Antibody Fv mutants against a bacterial HicB-like antitoxin

The target was a bacterial HicB-like antitoxin domain-containing protein, with this sequence: MRYPIVVHKDSDSDYGVTVPDIPGCFSAGDTLDTAIENAIEAIECHVEGLLIDGEDIPQPGFAEVHHQNPDFEGGTWAIASVDLSKLSGKAKRINITVPERLLTKIDAKATELGENRSNFLVTAAMEYMSKSV

The starting Fv, its heavy chain (HC) and light chain (LC) each numbered sequentially, was: VH: EVQLQESGPSLVKPSQTLSLTCSVTGDLNYRIYLSWIRKFPGNKLEYMGYISSKGGTYYHPSLKSRISITRDTSKNQYYLQLNSVTTEDTATYYCARNTLYYWGQGTSVTVSS VL: DIVLTQSPATLSVTPGDSVSLSCRASQSIYNYLHWYQQKSHESPRLLIKYASERMSGIPSRFSGSGSGTDFTLSINSVETEDFGMYFCQQLKQMNFTFGGGTKLEIK

Modelled complex:
Amino acid sequence: MRYPIVVHKDSDSDYGVTVPDIPGCFSAGDTLDTAIENAIEAIECHVEGLLIDGEDIPQPGFAEVHHQNPDFEGGTWAIASVDLSKLSGKAKRINITVPERLLTKIDAKATELGENRSNFLVTAAMEYMSKSV
Amino acid sequence: EVQLQESGPSLVKPSQTLSLTCSVTGDLNYRIYLSWIRKFPGNKLEYMGYISSKGGTYYHPSLKSRISITRDTSKNQYYLQLNSVTTEDTATYYCARNTLYYWGQGTSVTVSS
Amino acid sequence: DIVLTQSPATLSVTPGDSVSLSCRASQSIYNYLHWYQQKSHESPRLLIKYASERMSGIPSRFSGSGSGTDFTLSINSVETEDFGMYFCQQLKQMNFTFGGGTKLEIK
């Protein structure tokens, strides 16, 4: 899953990071790189806690929508990629049967998005389950 | 499930250091952002700070000169130290995880001579 | 800092009454507000996240509403187990300030 993040720096402070789609999820770092790394960790910890507690996972919104919010004006935007397949909670290895041509398309799309097969499938399943039917 | 339990002395003398422990039990494959919060007599709540799963800290500016939050990952314990306490530090102290969704039971601390 | 002002400070009611608790922010916090319940000798319990979303296991008689600066926690048909303190908390700023609380007590 990919969450937009916005990085701010006051003149005398560390870099602060806000996650617009997860209000209350903040991080900081003494450099831009460490602030972004710490934001990924903060999101992973928050999502892990929600999974353990049986709560819904916040879905990432689009960065373009958040760019319109004046509270984020002047910030540096980035994308935090979270690999759901490596999150805490005891992962189970499973086997599934997928038509060969479809699996090729799945792997091609996962690679295009910078994801591995497991994370792609887990994210897609979570998105499908979040829809009203 | 992950459980949080605060422990430490119930009485501390002025000018001493208050030292509290938050013990984490249950499903320990879980990474934790651990926060400390206190509730004063009269029901005023104050956020004190956190420690990340990588050991990075944030402290409330009003406490930054006196507070230290640390951890021992081998024991799954998190520590609060508050230096140079006064009677105004009398409160119930809580640890909480994951942006304050879940809180420990709290431990009451009185600062008195 | 964002100041949260809760009113009333105390609300005395009979079980079965419906009530509304107010939280006002000193600046817009959008929907970045949590509501907590704290009974005597217990830790705070998160009731409502993001102004209006009930936590799992919270009875449907609790509801939250509002955005911007004015927020309301509503309890339809108060039960005896609902008496205690209620706090709001802002999530816009990293220092996570809290309101002063509303005590819900039996009349």

All structures and binding changes here came from a computational model judging predicted interfaces, and none was measured.

Mutant 1. We begin in CDR-H3, with HC tyrosine 101 to arginine. The tyrosine had rested against His46 and Leu50 on a helix of the target. Under this replacement, predicted binding to the target was better, and the mutant became the parent sequence. The arginine left those residues, lay against the target's Asp53, and formed salt bridges with Asp53 and Glu55. HC Arg97 gave up its own bridge to Asp53, while HC Lys64 gained one to the target's Asp14. A long, positive side chain probably suited this spot because it could reach both neighbouring carboxylates.

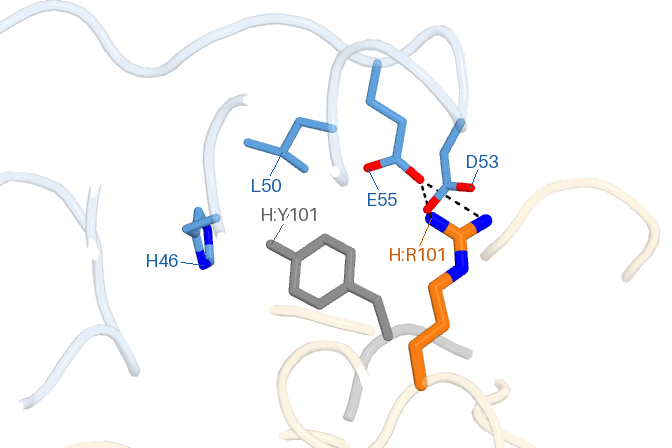
HC tyrosine 101 to arginine, with the old side chain in gray, the new one in orange, and the target's His46, Leu50, Asp53 and Glu55 in blue. Here and below, any dashes link polar atoms that lie close in one sampled model; the text counts only contacts that most of the models share.

Mutant 2. Next came LC tyrosine 32 to threonine, in CDR-L1, where the ring had leaned on Pro23 in a target loop. With threonine there, the modelled complex seemed more loosely bound, so we kept the tyrosine. Threonine still reached Pro23, and several HC contacts were gained or lost. Aromatic rings stack well against proline, and a small branched side chain probably covered it less fully.

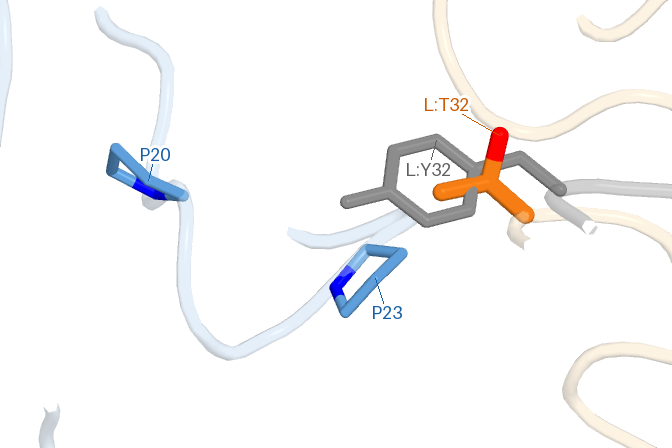
LC tyrosine 32 to threonine, shown with the target's Pro20 and Pro23.

Mutant 3. Back in CDR-H3, we had HC tyrosine 102 to threonine. This tyrosine had lain against the target's Asp53 and hydrogen-bonded to it. Following the replacement, the target was predicted to be bound less well than by the parent sequence, which stayed in place. Threonine made no lasting contact with the target, although HC Arg97 recovered its bridge to Asp53. Both side chains carry a hydroxyl, but apparently only tyrosine held it far enough out to be useful.

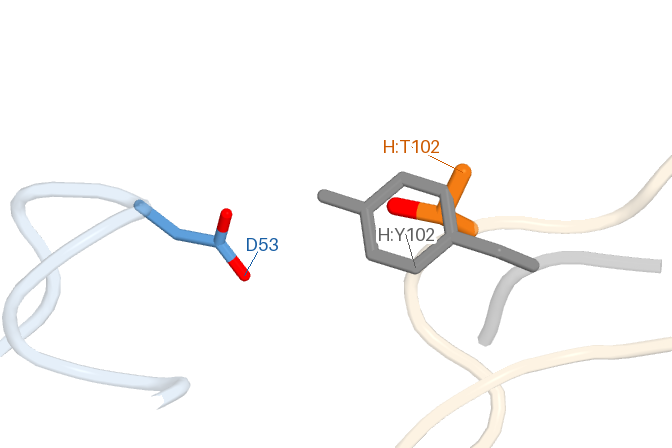
HC tyrosine 102 to threonine, shown with the target's Asp53.

Mutant 4. In CDR-H1, the replacement was HC arginine 31 to tyrosine. The arginine had lain along Glu44 and Cys45 of the target helix, with salt bridges to Glu44 and Glu48 and a backbone hydrogen bond to Glu48. For the tyrosine mutant, computed binding was about steady, and the parent sequence was retained. The ring lay against all of these residues, hydrogen-bonded to Glu44, and left the backbone bond intact. Broad contact with the helix seemed to make up for the missing charge.

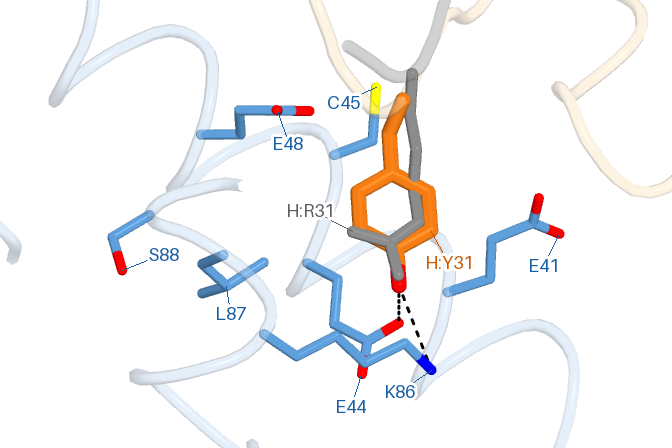
HC arginine 31 to tyrosine, with target residues including Glu44, Cys45 and Glu48.

Mutant 5. Now to CDR-L3, and LC methionine 94 to glutamine. Methionine had stretched across Phe26, Ser27 and Ala28 on a target strand. Predicted affinity increased relative to the parent sequence, and glutamine was carried forward. It touched only Phe26. Elsewhere, HC Thr99 settled against the target's Gly24 and LC Tyr32 bonded to the backbone of its Pro20, while some other contacts lapsed. The smaller footprint did not explain the gain, though a polar side chain of similar size may have let neighbouring loops sit more comfortably.

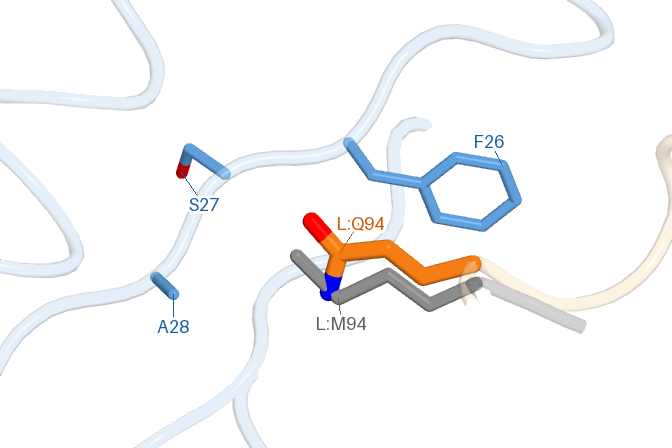
LC methionine 94 to glutamine, shown with the target's Phe26, Ser27 and Ala28.

Mutant 6. In CDR-H2 we had HC lysine 54 to arginine. The lysine had rested against Glu41 of the target helix and made a backbone hydrogen bond to it. Under this replacement, modelled binding was worse, and lysine stayed. Arginine kept the same interactions, so the contacts offered no clear explanation. Its charge was the same too, which suggested that the shape of the side chain mattered here.

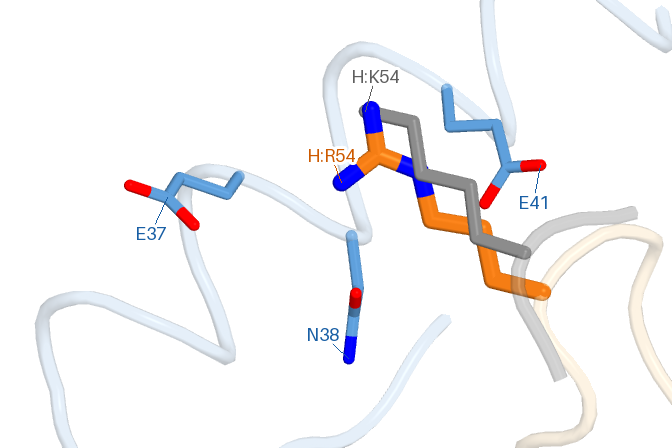
HC lysine 54 to arginine, shown with the target's Glu37, Asn38 and Glu41.

Mutant 7. Then came HC threonine 99 to asparagine, in CDR-H3. Threonine had touched the target's Gly24 and hydrogen-bonded to its His46. With asparagine, the predicted complex seemed about as tightly bound, and the parent sequence was unchanged. The roles were exchanged: asparagine bonded to the backbone of Gly24 and leaned on His46. Either small polar residue could apparently span the gap between the target's loop and helix.

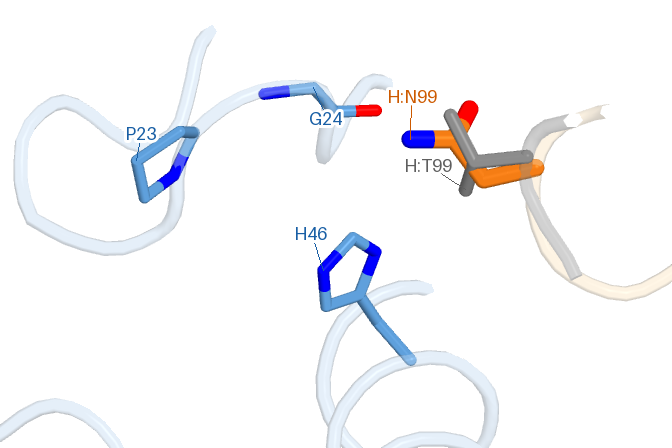
HC threonine 99 to asparagine, shown with the target's Pro23, Gly24 and His46.

Mutant 8. We returned to CDR-L3 for LC glutamine 94 to phenylalanine, where glutamine had been touching the target's Phe26. Following this replacement, the target was predicted to be bound far worse than by the parent sequence, so glutamine remained. The new ring also met Phe26, and LC Lys49 lost its close packing with the target's Glu55, hardly enough to explain so large a drop. Since methionine and glutamine both fared better, the site probably needed a slim, flexible side chain.

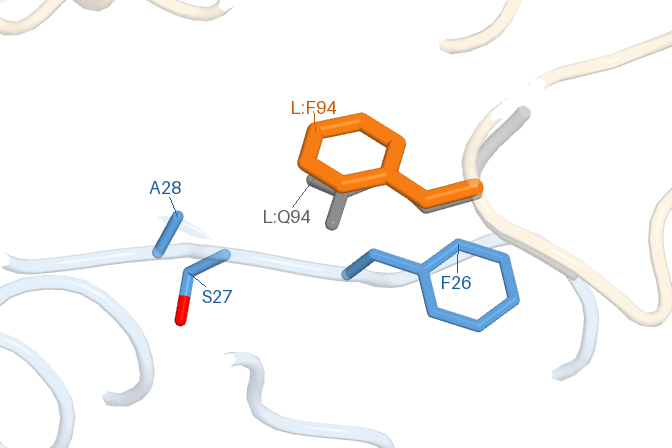
LC glutamine 94 to phenylalanine, shown with the target's Phe26, Ser27 and Ala28.

Mutant 9. Here the replacement was HC arginine 31 to lysine, at the CDR-H1 residue that had engaged the target's Glu44, Cys45 and Glu48. For the lysine mutant, computed binding was lower, and arginine was kept. Lysine preserved the bridge to Glu44, the contact with Cys45 and the backbone bond to Glu48, but it neither lay against Glu44 nor bridged to Glu48. Recall that uncharged tyrosine had held its own. A broad, flat group against the helix therefore seemed more valuable than charge alone.

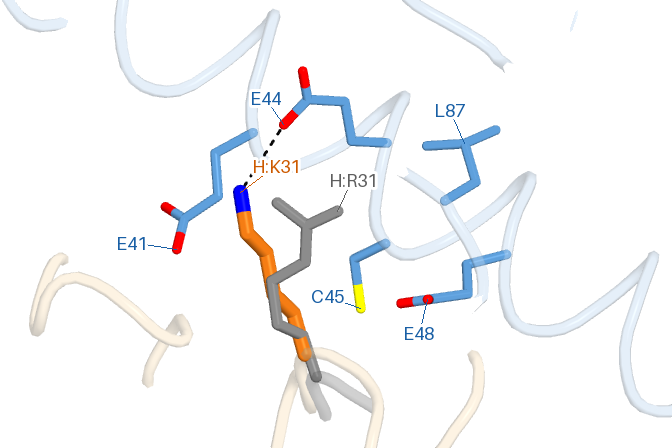
HC arginine 31 to lysine, with target residues including Glu44, Cys45 and Glu48.

Mutant 10. Next was HC tyrosine 50 to glutamate, in CDR-H2. The tyrosine had only grazed the target strand from Phe26 to Ala28. Predicted affinity was roughly maintained relative to the parent sequence, and the replacement was not adopted. Glutamate found no stable partner on the target. This position probably contributed little, which would explain why even a negative charge was tolerated against so acidic a protein.

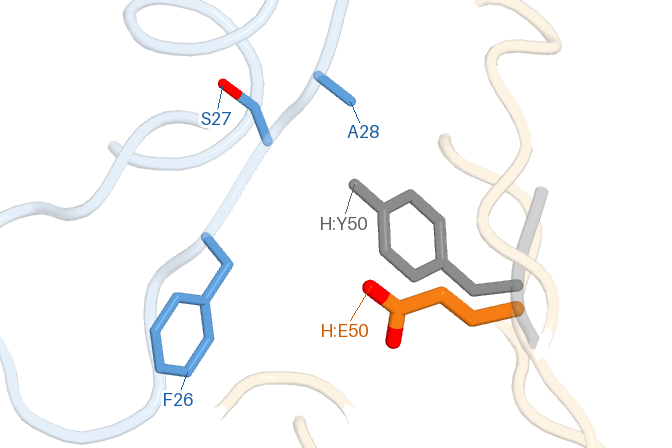
HC tyrosine 50 to glutamate, shown with the target's Phe26, Ser27 and Ala28.

Mutant 11. In CDR-H3 we had HC asparagine 98 to leucine. Asparagine had made only glancing contact with the target's Gly49 and Asp53. Under this replacement, predicted binding was worse, and the parent sequence stood. Leucine did settle against His46 and Gly49 of the target helix, but HC Arg101 lost its bridge to Asp53, and LC Lys49 no longer lay against the target's Glu55. The added hydrophobic contact seemed to come at the expense of more useful interactions nearby.

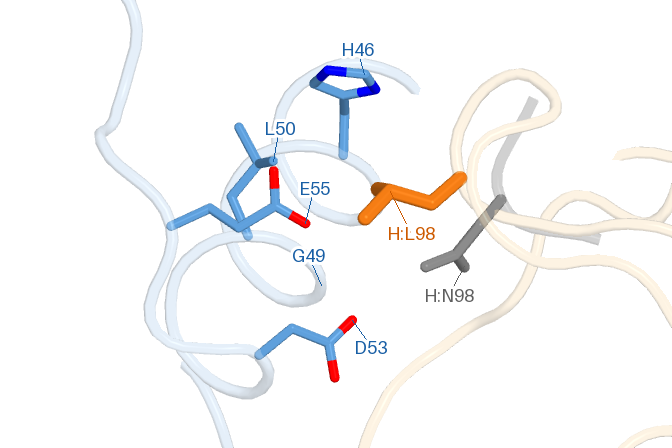
HC asparagine 98 to leucine, with target residues including His46, Gly49, Asp53 and Glu55.

Mutant 12. We revisited CDR-H2 with HC lysine 54 to asparagine, where lysine had held the target's Glu41 through packing and a backbone bond. With asparagine, the modelled complex seemed more loosely bound, so lysine was retained. Asparagine still touched Glu41 and hydrogen-bonded to the target's Asn38, but the backbone bond disappeared. HC Ser52 and HC Ser53 each lost a bond to Glu41, and HC Arg31 picked up a salt bridge to it. As arginine had also fallen short, lysine's particular length and shape probably suited this loop's grip on Glu41.

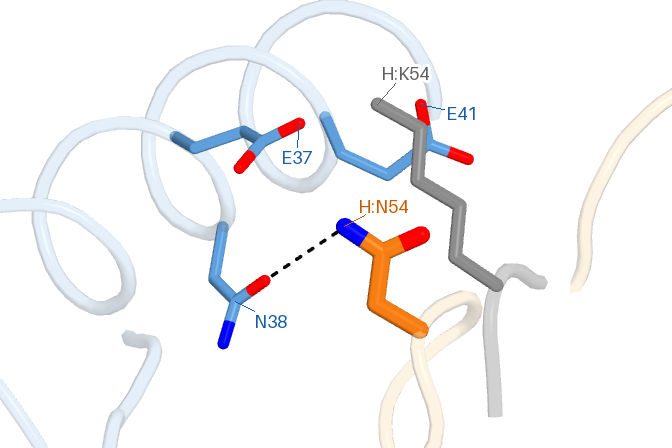
HC lysine 54 to asparagine, shown with the target's Glu37, Asn38 and Glu41.

Mutant 13. In CDR-L3, the replacement was LC leucine 91 to phenylalanine. Leucine had sat against Pro23 and Gly24 in the target loop. Following the replacement, the target was predicted to be bound better than by the parent sequence, and this mutant took over that role. Phenylalanine touched the same residues, while HC Thr99 lost contact with Gly24 and LC Tyr32 lost its bond to the target's Pro20. A flat ring probably covered the proline and the exposed glycine backbone more closely than branched leucine had.

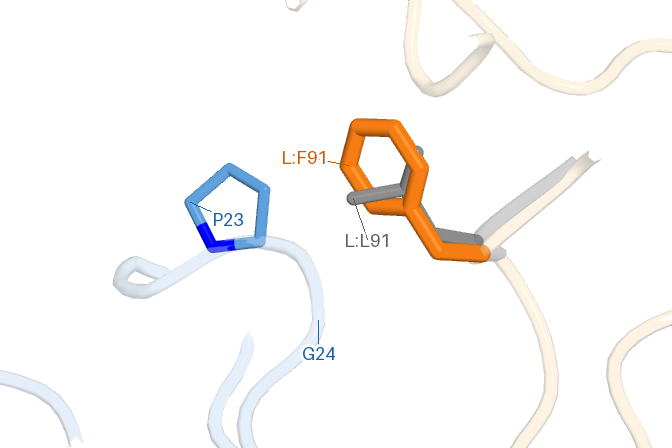
LC leucine 91 to phenylalanine, shown with the target's Pro23 and Gly24.

Mutant 14. Then came LC tyrosine 30 to histidine, in CDR-L1. The tyrosine had hydrogen-bonded to Asn69 and Asp71 in another target loop. For the histidine mutant, computed binding was lower, and tyrosine stayed. Histidine kept the bond to Asp71 but lost Asn69. It likely lacked the reach of the tyrosine hydroxyl, which can both donate and accept a hydrogen bond.

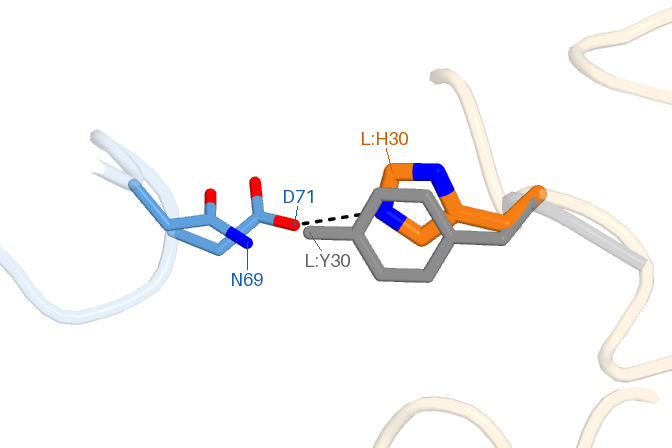
LC tyrosine 30 to histidine, shown with the target's Asn69 and Asp71.

Mutant 15. In CDR-H2 we had HC tyrosine 58 to leucine, where the ring had rested on the target's Ala28. Predicted affinity decreased relative to the parent sequence, and the replacement was dropped. Leucine met the strand at Phe26 and Ser27 instead. HC Tyr33 gained a hydrogen bond to the target's His46 but lost its hold on Glu41 and Ala42. The shorter side chain may have shifted how the HC sat against the helix.

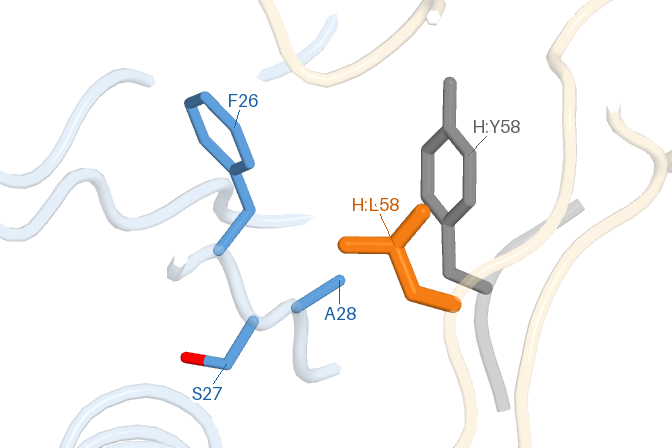
HC tyrosine 58 to leucine, shown with the target's Phe26, Ser27 and Ala28.

The best design overall was therefore mutant 13, which combined HC tyrosine 101 to arginine, LC methionine 94 to glutamine and LC leucine 91 to phenylalanine. It was predicted to bind far better than the starting Fv, with a confidently modelled interface.

Its sequence was: VH: EVQLQESGPSLVKPSQTLSLTCSVTGDLNYRIYLSWIRKFPGNKLEYMGYISSKGGTYYHPSLKSRISITRDTSKNQYYLQLNSVTTEDTATYYCARNTLRYWGQGTSVTVSS VL: DIVLTQSPATLSVTPGDSVSLSCRASQSIYNYLHWYQQKSHESPRLLIKYASERMSGIPSRFSGSGSGTDFTLSINSVETEDFGMYFCQQFKQQNFTFGGGTKLEIK

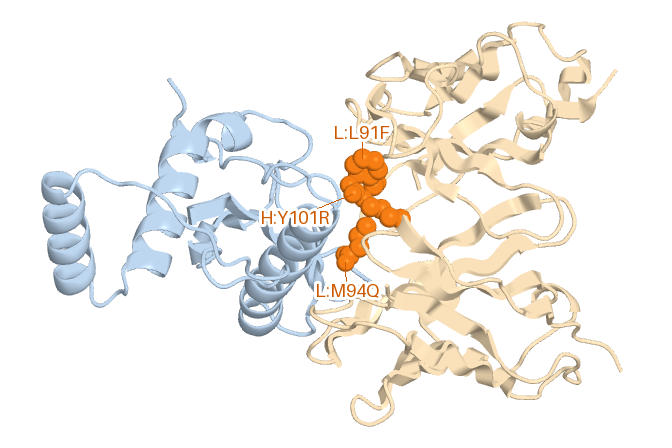
The whole final complex, with the target in pale blue, the binder in pale orange, and the side chains that differ from the start as orange spheres.

So what did this target want from a binder? Along its acidic helix and the loop just beyond, the predictions favored long side chains able to pair with carboxylates. HC Arg101 bridged the target's Asp53 and Glu55, supported by HC Tyr102 and LC Lys49. HC position 31 needed a broad side chain, arginine or tyrosine, against the target's Glu44 and Cys45. HC Lys54 was preferred at the target's Glu41, alongside HC Ser52, Ser53 and Tyr33.

Elsewhere, the predictions favored aromatic rings: LC Phe91 and LC Tyr32 at the target's Pro23 loop, HC Tyr58 at its Ala28, and LC Tyr30 at its Asn69 and Asp71. The exception was LC position 94, where slim, polar glutamine did best beside the target's Phe26. HC positions 50 and 99 tolerated the replacements tried.

The predictions argued against shortening the tyrosines that held the target, exchanging lysine and arginine at HC 31 or 54, placing leucine at HC 98 and, above all, putting phenylalanine at LC 94.